User: My target is isochorismatase hydrolase: MTSSKLEVLTPANCQIIFIDHQPQMAFGVQSIDRQVLKNNTVALAKAAKVFNIPTIITTVETESFSGNTYPELLDVFPGQDILERTSMNSWDDQKVRDALQANGKKKVVVAGLWTEVCNNSFALCAMQEGDYEIYMVADASGGTSKEAHDYAMQRMIQAGVIPVTWQQVMLEWQRDWGRVKRPTPR

My starting minibinder is: GFFQFIVRYAMAETLDEEAAAVAKYVKENILPNDDPDDIDEELIDQGERLLAIIEILLDDFKRKGKDKSPSYKLAEKLWDDVDDWLDAR

Structure prediction before any mutation:
Amino acid sequence: MTSSKLEVLTPANCQIIFIDHQPQMAFGVQSIDRQVLKNNTVALAKAAKVFNIPTIITTVETESFSGNTYPELLDVFPGQDILERTSMNSWDDQKVRDALQANGKKKVVVAGLWTEVCNNSFALCAMQEGDYEIYMVADASGGTSKEAHDYAMQRMIQAGVIPVTWQQVMLEWQRDWGRVKRPTPR
Amino acid sequence: GFFQFIVRYAMAETLDEEAAAVAKYVKENILPNDDPDDIDEELIDQGERLLAIIEILLDDFKRKGKDKSPSYKLAEKLWDDVDDWLDAR
């Protein structure tokens, strides 16, 4: 059984999307301690910055409900475009589909809120319609209950989404970083 | 080793803690290996990665208006030390 899912994540073969890390969304999280979730998400973002991973950040209903992206996440990516939408599913947003295509990486690392809503909807559509391979960072994602998060993860796993943790992703990137040729003065 | 450093750096809550994590790793694992005839390609790769991390850190200090702090000055010196160390390779 040789599939791309046996290939580890590298700095060269993936991109990352941060879905809806907004205060009002975070306030609804009950699956994990919210401070731990924010710390894991920011740590994952810092790792993505260090390893120069193509990064997408989305928001939903910023003005009417959800608020702006966490300042701590924005601080990692100064000047980052934020892809704002009003639809429930970020995959329905042409800007998101265009960004994924422009980055040109089949492996998509996903962190976000909520696991059972925006994460799940994006992941299933991106796989089916976009032929992407989805790596869902379970400990940088949060659901409105432990049960909602866990069953969404199980549903996504049954569909072929690969569950990971933020540290596992970072370790896979770190292992192969020296193997990717860098344009450096060495 | 370098894995533990990266986790500590990523989990740090302040720029001072980030700078401290970089300083500890550089001083304990990079600079003591000062024989230019003892080529260690993994350490050279780590040195190059550390320059990139320090540059991010320096930019973050500047953006936050903390570019006169002791930790900023430490990070500047660490960049110079690692760069000099790499040049000697």

How does it sit on the target?

Advisor: Binder helix 1 lays Phe3, Ile6, Val7, Ala10 and Met11 against a helical patch that includes target Trp166, Gln167 and Met170. Binder helix 3 runs past target Trp177, Val50 and Lys49, then reaches target Asp75 through its own Arg63 and Lys64. All structures and outcomes here are computed, not measured.

User: Is p.Glu48Gly beneficial, detrimental or neutral?

Advisor: Neutral, by prediction, so the start remains the working design. Binder position 48, in helix 3, has no stable target contact as either glutamate or glycine. Binder Phe2 slips off target Gln174, at no apparent cost.

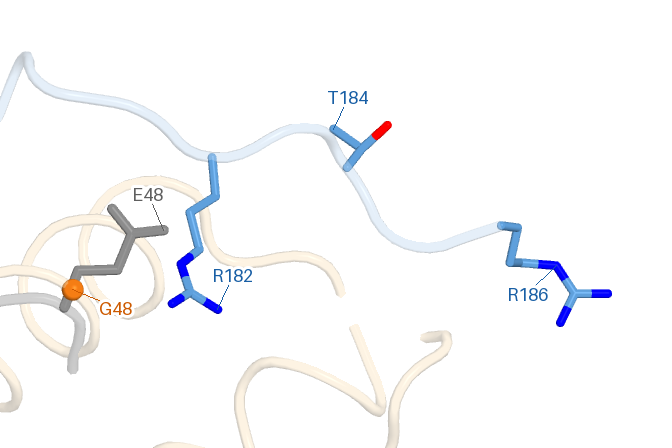
The p.Glu48Gly site with target Arg182, Thr184 and Arg186, showing the old residue in gray, the new in orange and the target in blue. These views use one predicted model apiece and draw its polar contacts as dashes; only those that persist from model to model count as bonds in the text.

User: After p.Ala10Val and p.Ala52Arg, does binding go down?

Advisor: No, predicted binding goes up, and this mutant becomes the working design. In helix 1, valine keeps alanine's contacts with target Ala43 and Trp166 and adds Lys46, Ala47 and Met170, probably filling the space better. In helix 3, Arg52 hydrogen-bonds to the backbone of target Lys49 and Val50, where alanine has no lasting contact. Either replacement could supply the gain.

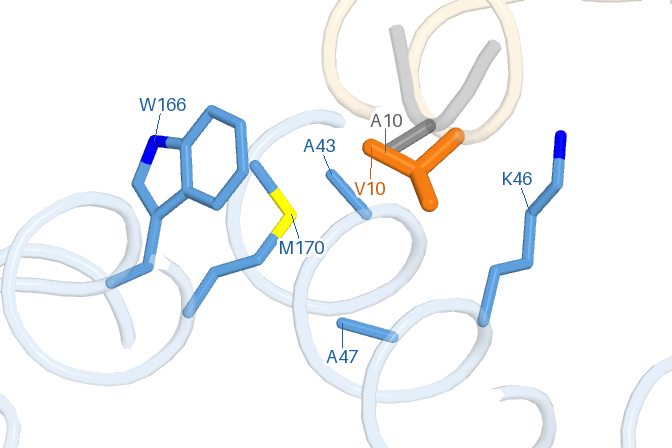
The p.Ala10Val site with target Ala43, Lys46, Ala47, Trp166 and Met170.

User: Does the p.Val7Pro mutant hold the target more tightly?

Advisor: Seemingly not; its modelled grip loosens, so valine stays. Proline still touches target Met170, but binder Phe3 and Val10 lose that residue, although other contacts form nearby. Proline lacks a backbone amide hydrogen and may distort helix 1.

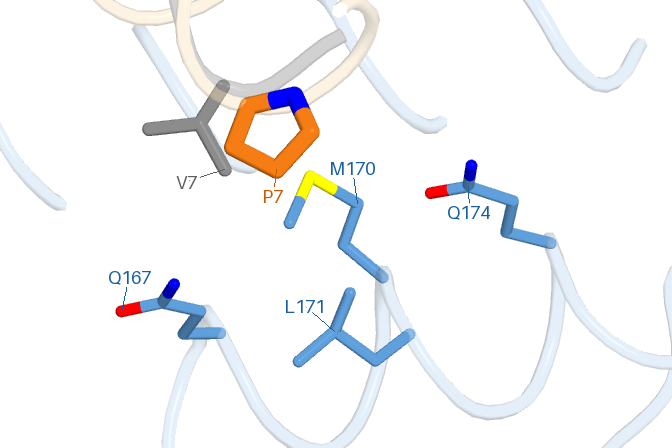
The p.Val7Pro site with target Gln167, Met170, Leu171 and Gln174.

User: Are p.Val7Phe and p.Arg49Val expected to increase affinity?

Advisor: No; little change is expected, and neither is kept. Binder Phe7 reaches beyond target Met170 to Trp166 and Gln167. In helix 3, Val49 still meets target Trp177 but loses arginine's hydrogen bond to its backbone. A gain and a loss may cancel, or both may be unimportant.

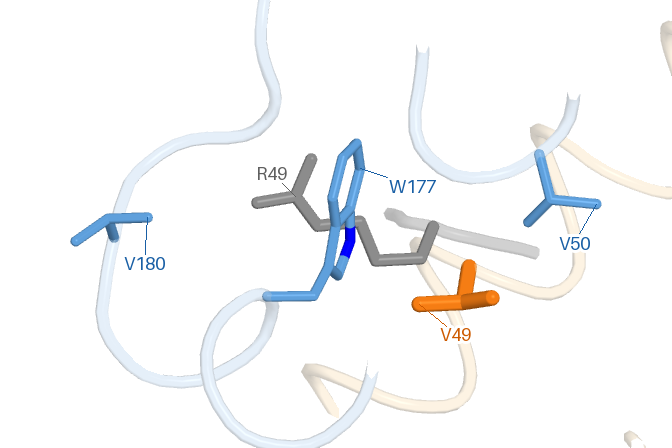
The p.Arg49Val site with target Val50, Trp177 and Val180.

User: Which label fits p.Glu18Gly with p.Arg49Leu: beneficial, detrimental or neutral?

Advisor: Beneficial, as computed, and both join the working design. Binder Leu49 gives up the backbone hydrogen bond but nestles against target Val50, Phe51 and Trp177, a hydrophobic patch that plausibly suits leucine better than arginine. In helix 2, Gly18 loses glutamate's salt bridge to target Lys46, while binder Asp45 gains one to target Arg182. The two replacements' effects cannot be separated.

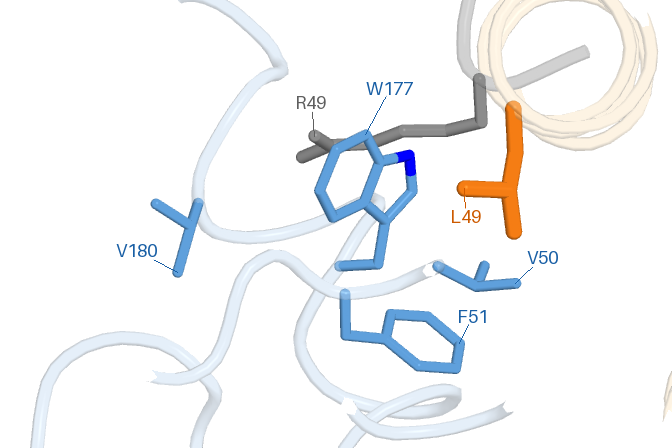
The p.Arg49Leu site with target Val50, Phe51, Trp177 and Val180.

User: Does binding drop after p.Val10Glu and p.Arg52Tyr?

Advisor: Yes, predicted binding drops sharply, and both are discarded. The mutant cannot be placed reliably on the target, so its contacts are unknown. Glutamate would put a charge in valine's largely nonpolar niche, and tyrosine probably cannot reproduce arginine's bonds to the backbone of target Lys49 and Val50.

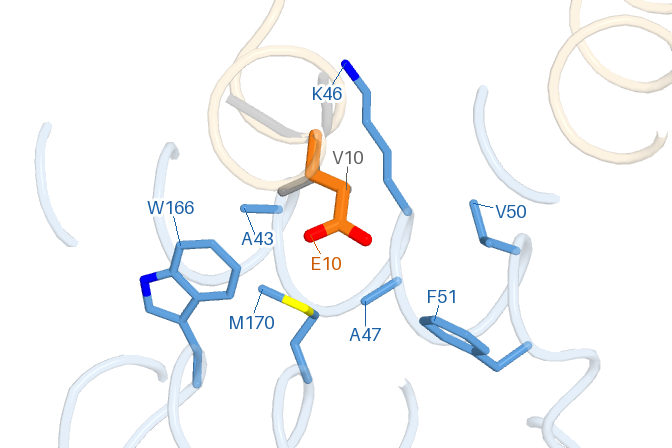
The p.Val10Glu site with target residues including Ala43, Ala47, Trp166 and Met170.

User: Does p.Glu48Pro give a tighter hold?

Advisor: Seemingly not; the modelled hold stays similar, and glutamate remains. Binder Glu48 now forms a salt bridge with target Lys181, which proline only grazes. The bridge from binder Asp45 to target Arg182 also goes, suggesting that these charge pairs contribute little.

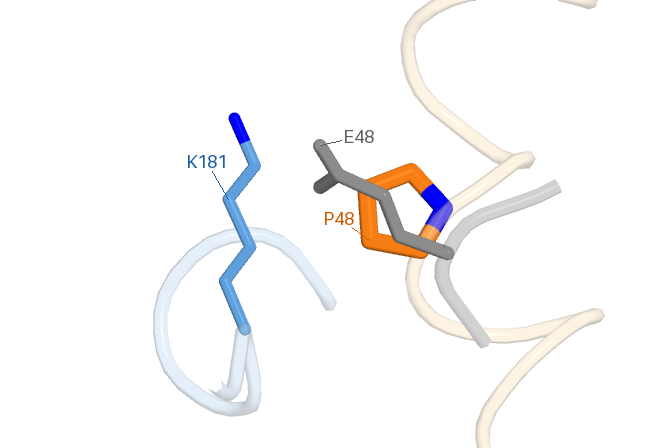
The p.Glu48Pro site with target Lys181.

User: Should I expect higher affinity from p.Pro36Ala with p.Leu49Phe?

Advisor: No; a decrease is expected, so the working design stands. Binder position 36, in a loop, has no persistent target contact either way. Phenylalanine meets target Val50, Phe51 and Trp177 just as leucine does, while binder Arg52 stops resting against target Val50. The ring may fit less well, or the loop may miss proline's rigidity; the contacts do not settle it.

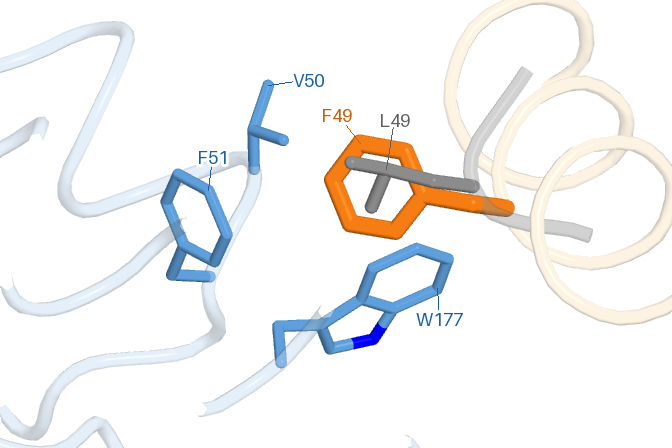
The p.Leu49Phe site with target Val50, Phe51 and Trp177.

User: Would you call p.Ile6Leu beneficial, detrimental or neutral?

Advisor: Beneficial in the predictions, and it enters the working design. Leucine keeps this helix 1 position against target Met170 and adds target Gln174. It is the same size as isoleucine but branches farther from the backbone, which may improve the fit and generally suits a helix.

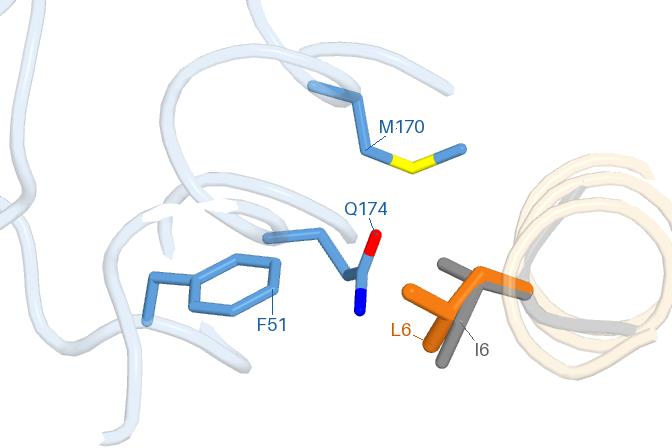
The p.Ile6Leu site with target Phe51, Met170 and Gln174.

User: With p.Glu48Leu and p.Ile53Met, does binding fall?

Advisor: No, predicted binding stays about level, and neither is adopted. Binder Leu48 gives up the salt bridge to target Lys181 and merely brushes target Val180. Farther along helix 3, methionine covers target Val50 as isoleucine does, preserving a hydrophobic contact.

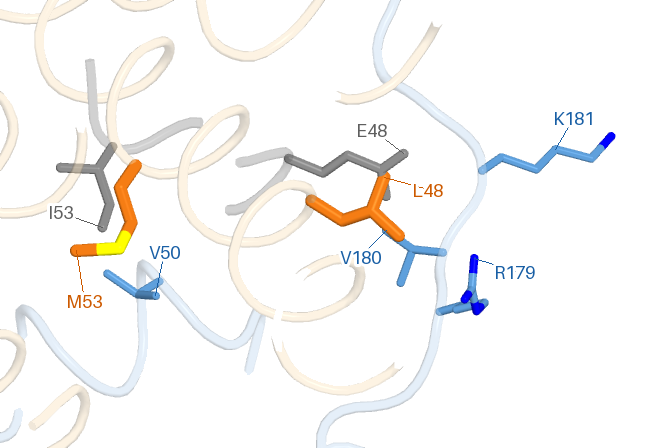
The p.Glu48Leu and p.Ile53Met sites with target Val50, Arg179, Val180 and Lys181.

User: Does the p.Leu6Val mutant grip more firmly?

Advisor: Seemingly not; its computed grip weakens, so leucine stays. Valine keeps target Met170 but loses Gln174, consistent with this position needing more reach. Binder Phe3 also leaves target Gln167, and binder Glu48 parts from target Lys181.

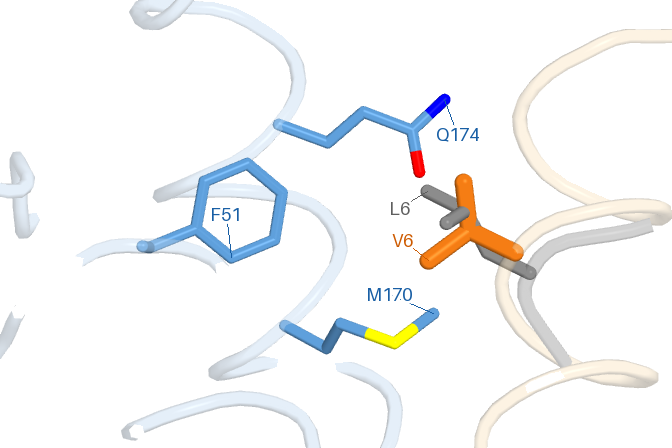
The p.Leu6Val site with target Phe51, Met170 and Gln174.

User: Is affinity expected to rise with p.Phe2Glu and p.Ile53Asn?

Advisor: No; a large decrease is expected, and neither is carried forward. In the working design, binder Phe2 leans on target Gln174 and binder Ile53 on target Val50, whereas the mutant has no dependable bound arrangement. Making both side chains polar probably removes useful packing, though either could dominate the loss.

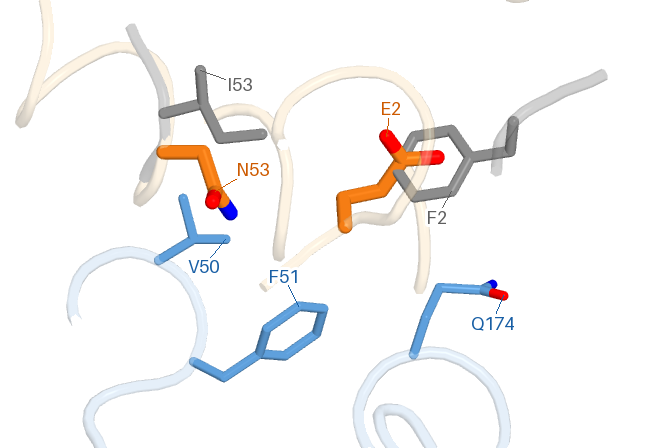
The p.Phe2Glu and p.Ile53Asn mutant laid onto the working design's pose, with target Val50, Phe51 and Gln174.

User: Beneficial, detrimental or neutral: p.Phe2Met with p.Leu49Tyr?

Advisor: Detrimental, by prediction, so the working design is unchanged. Binder Met2 scarcely reaches phenylalanine's partner, target Gln174. Binder Tyr49 keeps target Trp177 but trades Val50 and Phe51 for Val180, perhaps because its larger, hydroxyl-bearing side chain fits leucine's site poorly. The salt bridges of binder Asp45 and Glu48 also disappear. Neither replacement can be blamed alone.

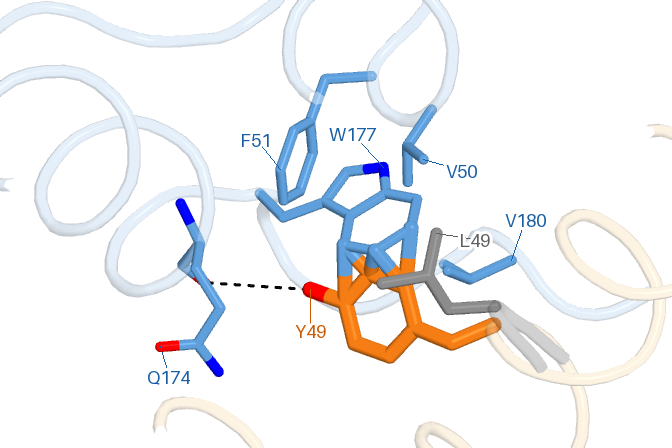
The p.Leu49Tyr site with target Val50, Phe51, Gln174, Trp177 and Val180.

User: After p.Val7Tyr and p.Ala12Gln, is binding lower?

Advisor: Yes, it is predicted to be lower, and both are left out. Binder Tyr7 exchanges valine's contact with target Met170 for Trp166 and Gln167. In the adjoining loop, Gln12 retains the backbone hydrogen bond to target Lys46. Losing the methionine contact may matter, but an effect of glutamine cannot be excluded.

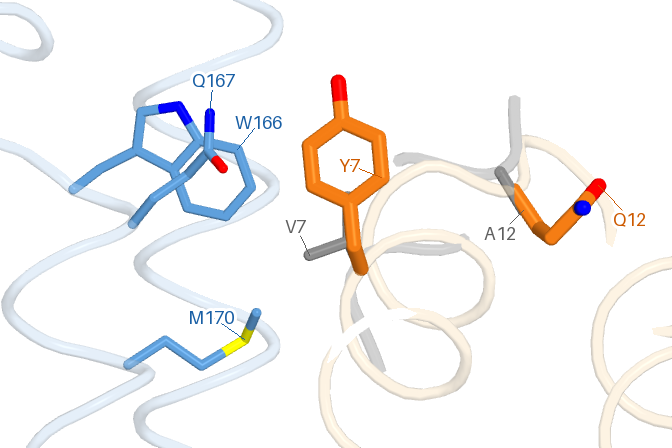
The p.Val7Tyr and p.Ala12Gln sites with target Trp166, Gln167 and Met170.

User: Do p.Ile56Met and p.Arg63Trp tighten the hold?

Advisor: Seemingly not; the modelled hold loosens greatly, and neither is kept. In helix 3, Met56 preserves isoleucine's contacts with target Lys49 and Val50. Binder Trp63 still lies against target Pro78 but loses arginine's salt bridge and hydrogen bond to target Asp75, and binder Glu48 loses its bridge too. The missing aspartate pairing is a plausible cause, though it is not isolated here.

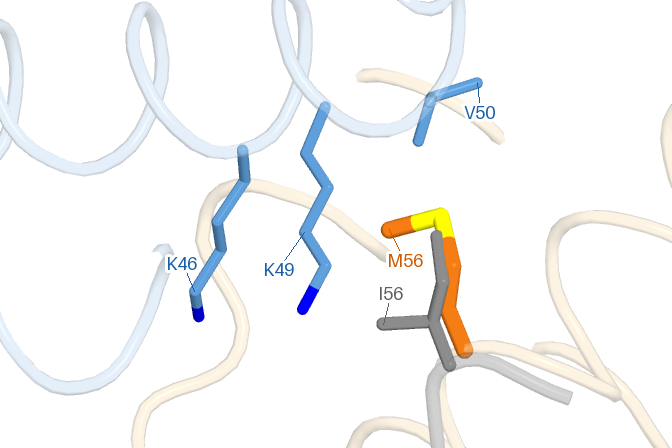
The p.Ile56Met site with target Lys46, Lys49 and Val50.

User: Is p.Glu48Asp expected to raise affinity?

Advisor: No; essentially no change is expected, so glutamate stays. The shorter aspartate keeps the charge but loses target Lys181, and binder Asp45 loses its bridge to target Arg182. Again, these pairs appear dispensable.

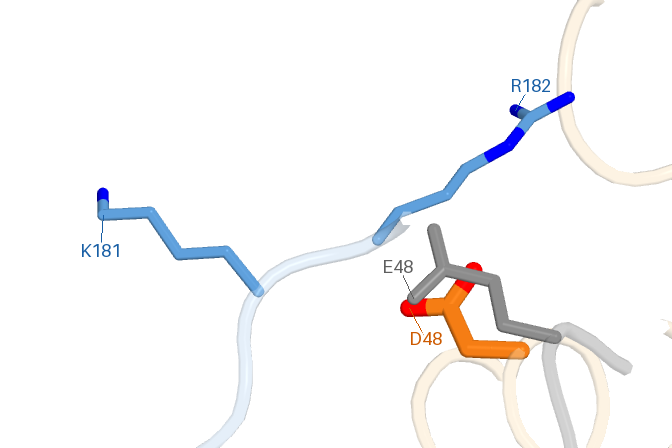
The p.Glu48Asp site with target Lys181 and Arg182.

User: Which design is best overall?

Advisor: The working design with p.Ile6Leu, p.Ala10Val, p.Glu18Gly, p.Arg49Leu and p.Ala52Arg, which is predicted to bind far better than the start, with a confidently modelled interface.

Its sequence is: GFFQFLVRYVMAETLDEGAAAVAKYVKENILPNDDPDDIDEELIDQGELLLRIIEILLDDFKRKGKDKSPSYKLAEKLWDDVDDWLDAR

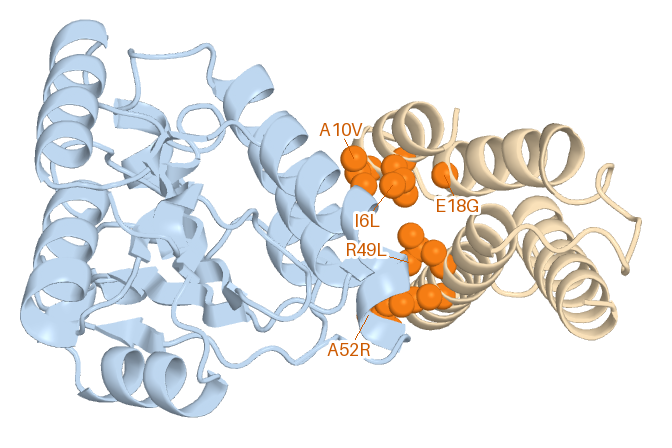
The whole final complex, with the target pale blue, the binder pale orange and side chains that differ from the start as orange spheres.

User: What does this target want from a binder?

Advisor: The predictions favor hydrophobic side chains of well-matched size. On binder helix 1, that means Leu6, Val7 and Val10 around target Met170, flanked by binder Phe2, Phe3 and Met11. On helix 3, it means Leu49 against target Val50, Phe51 and Trp177, with nonpolar residues at binder positions 53 and 56.

They also favor binder Arg52 for bonding to the target backbone, and binder Arg63, alongside Lys64, opposite target Asp75. Binder position 48 tolerates varied side chains despite its salt bridge.

In the binder, they argue against valine at 6 and proline at 7. Less certainly, since the evidence comes from paired replacements, they discourage acidic residues at 2 or 10, asparagine at 53, tyrosine at 7, and aromatic rings at 49, 52 or 63.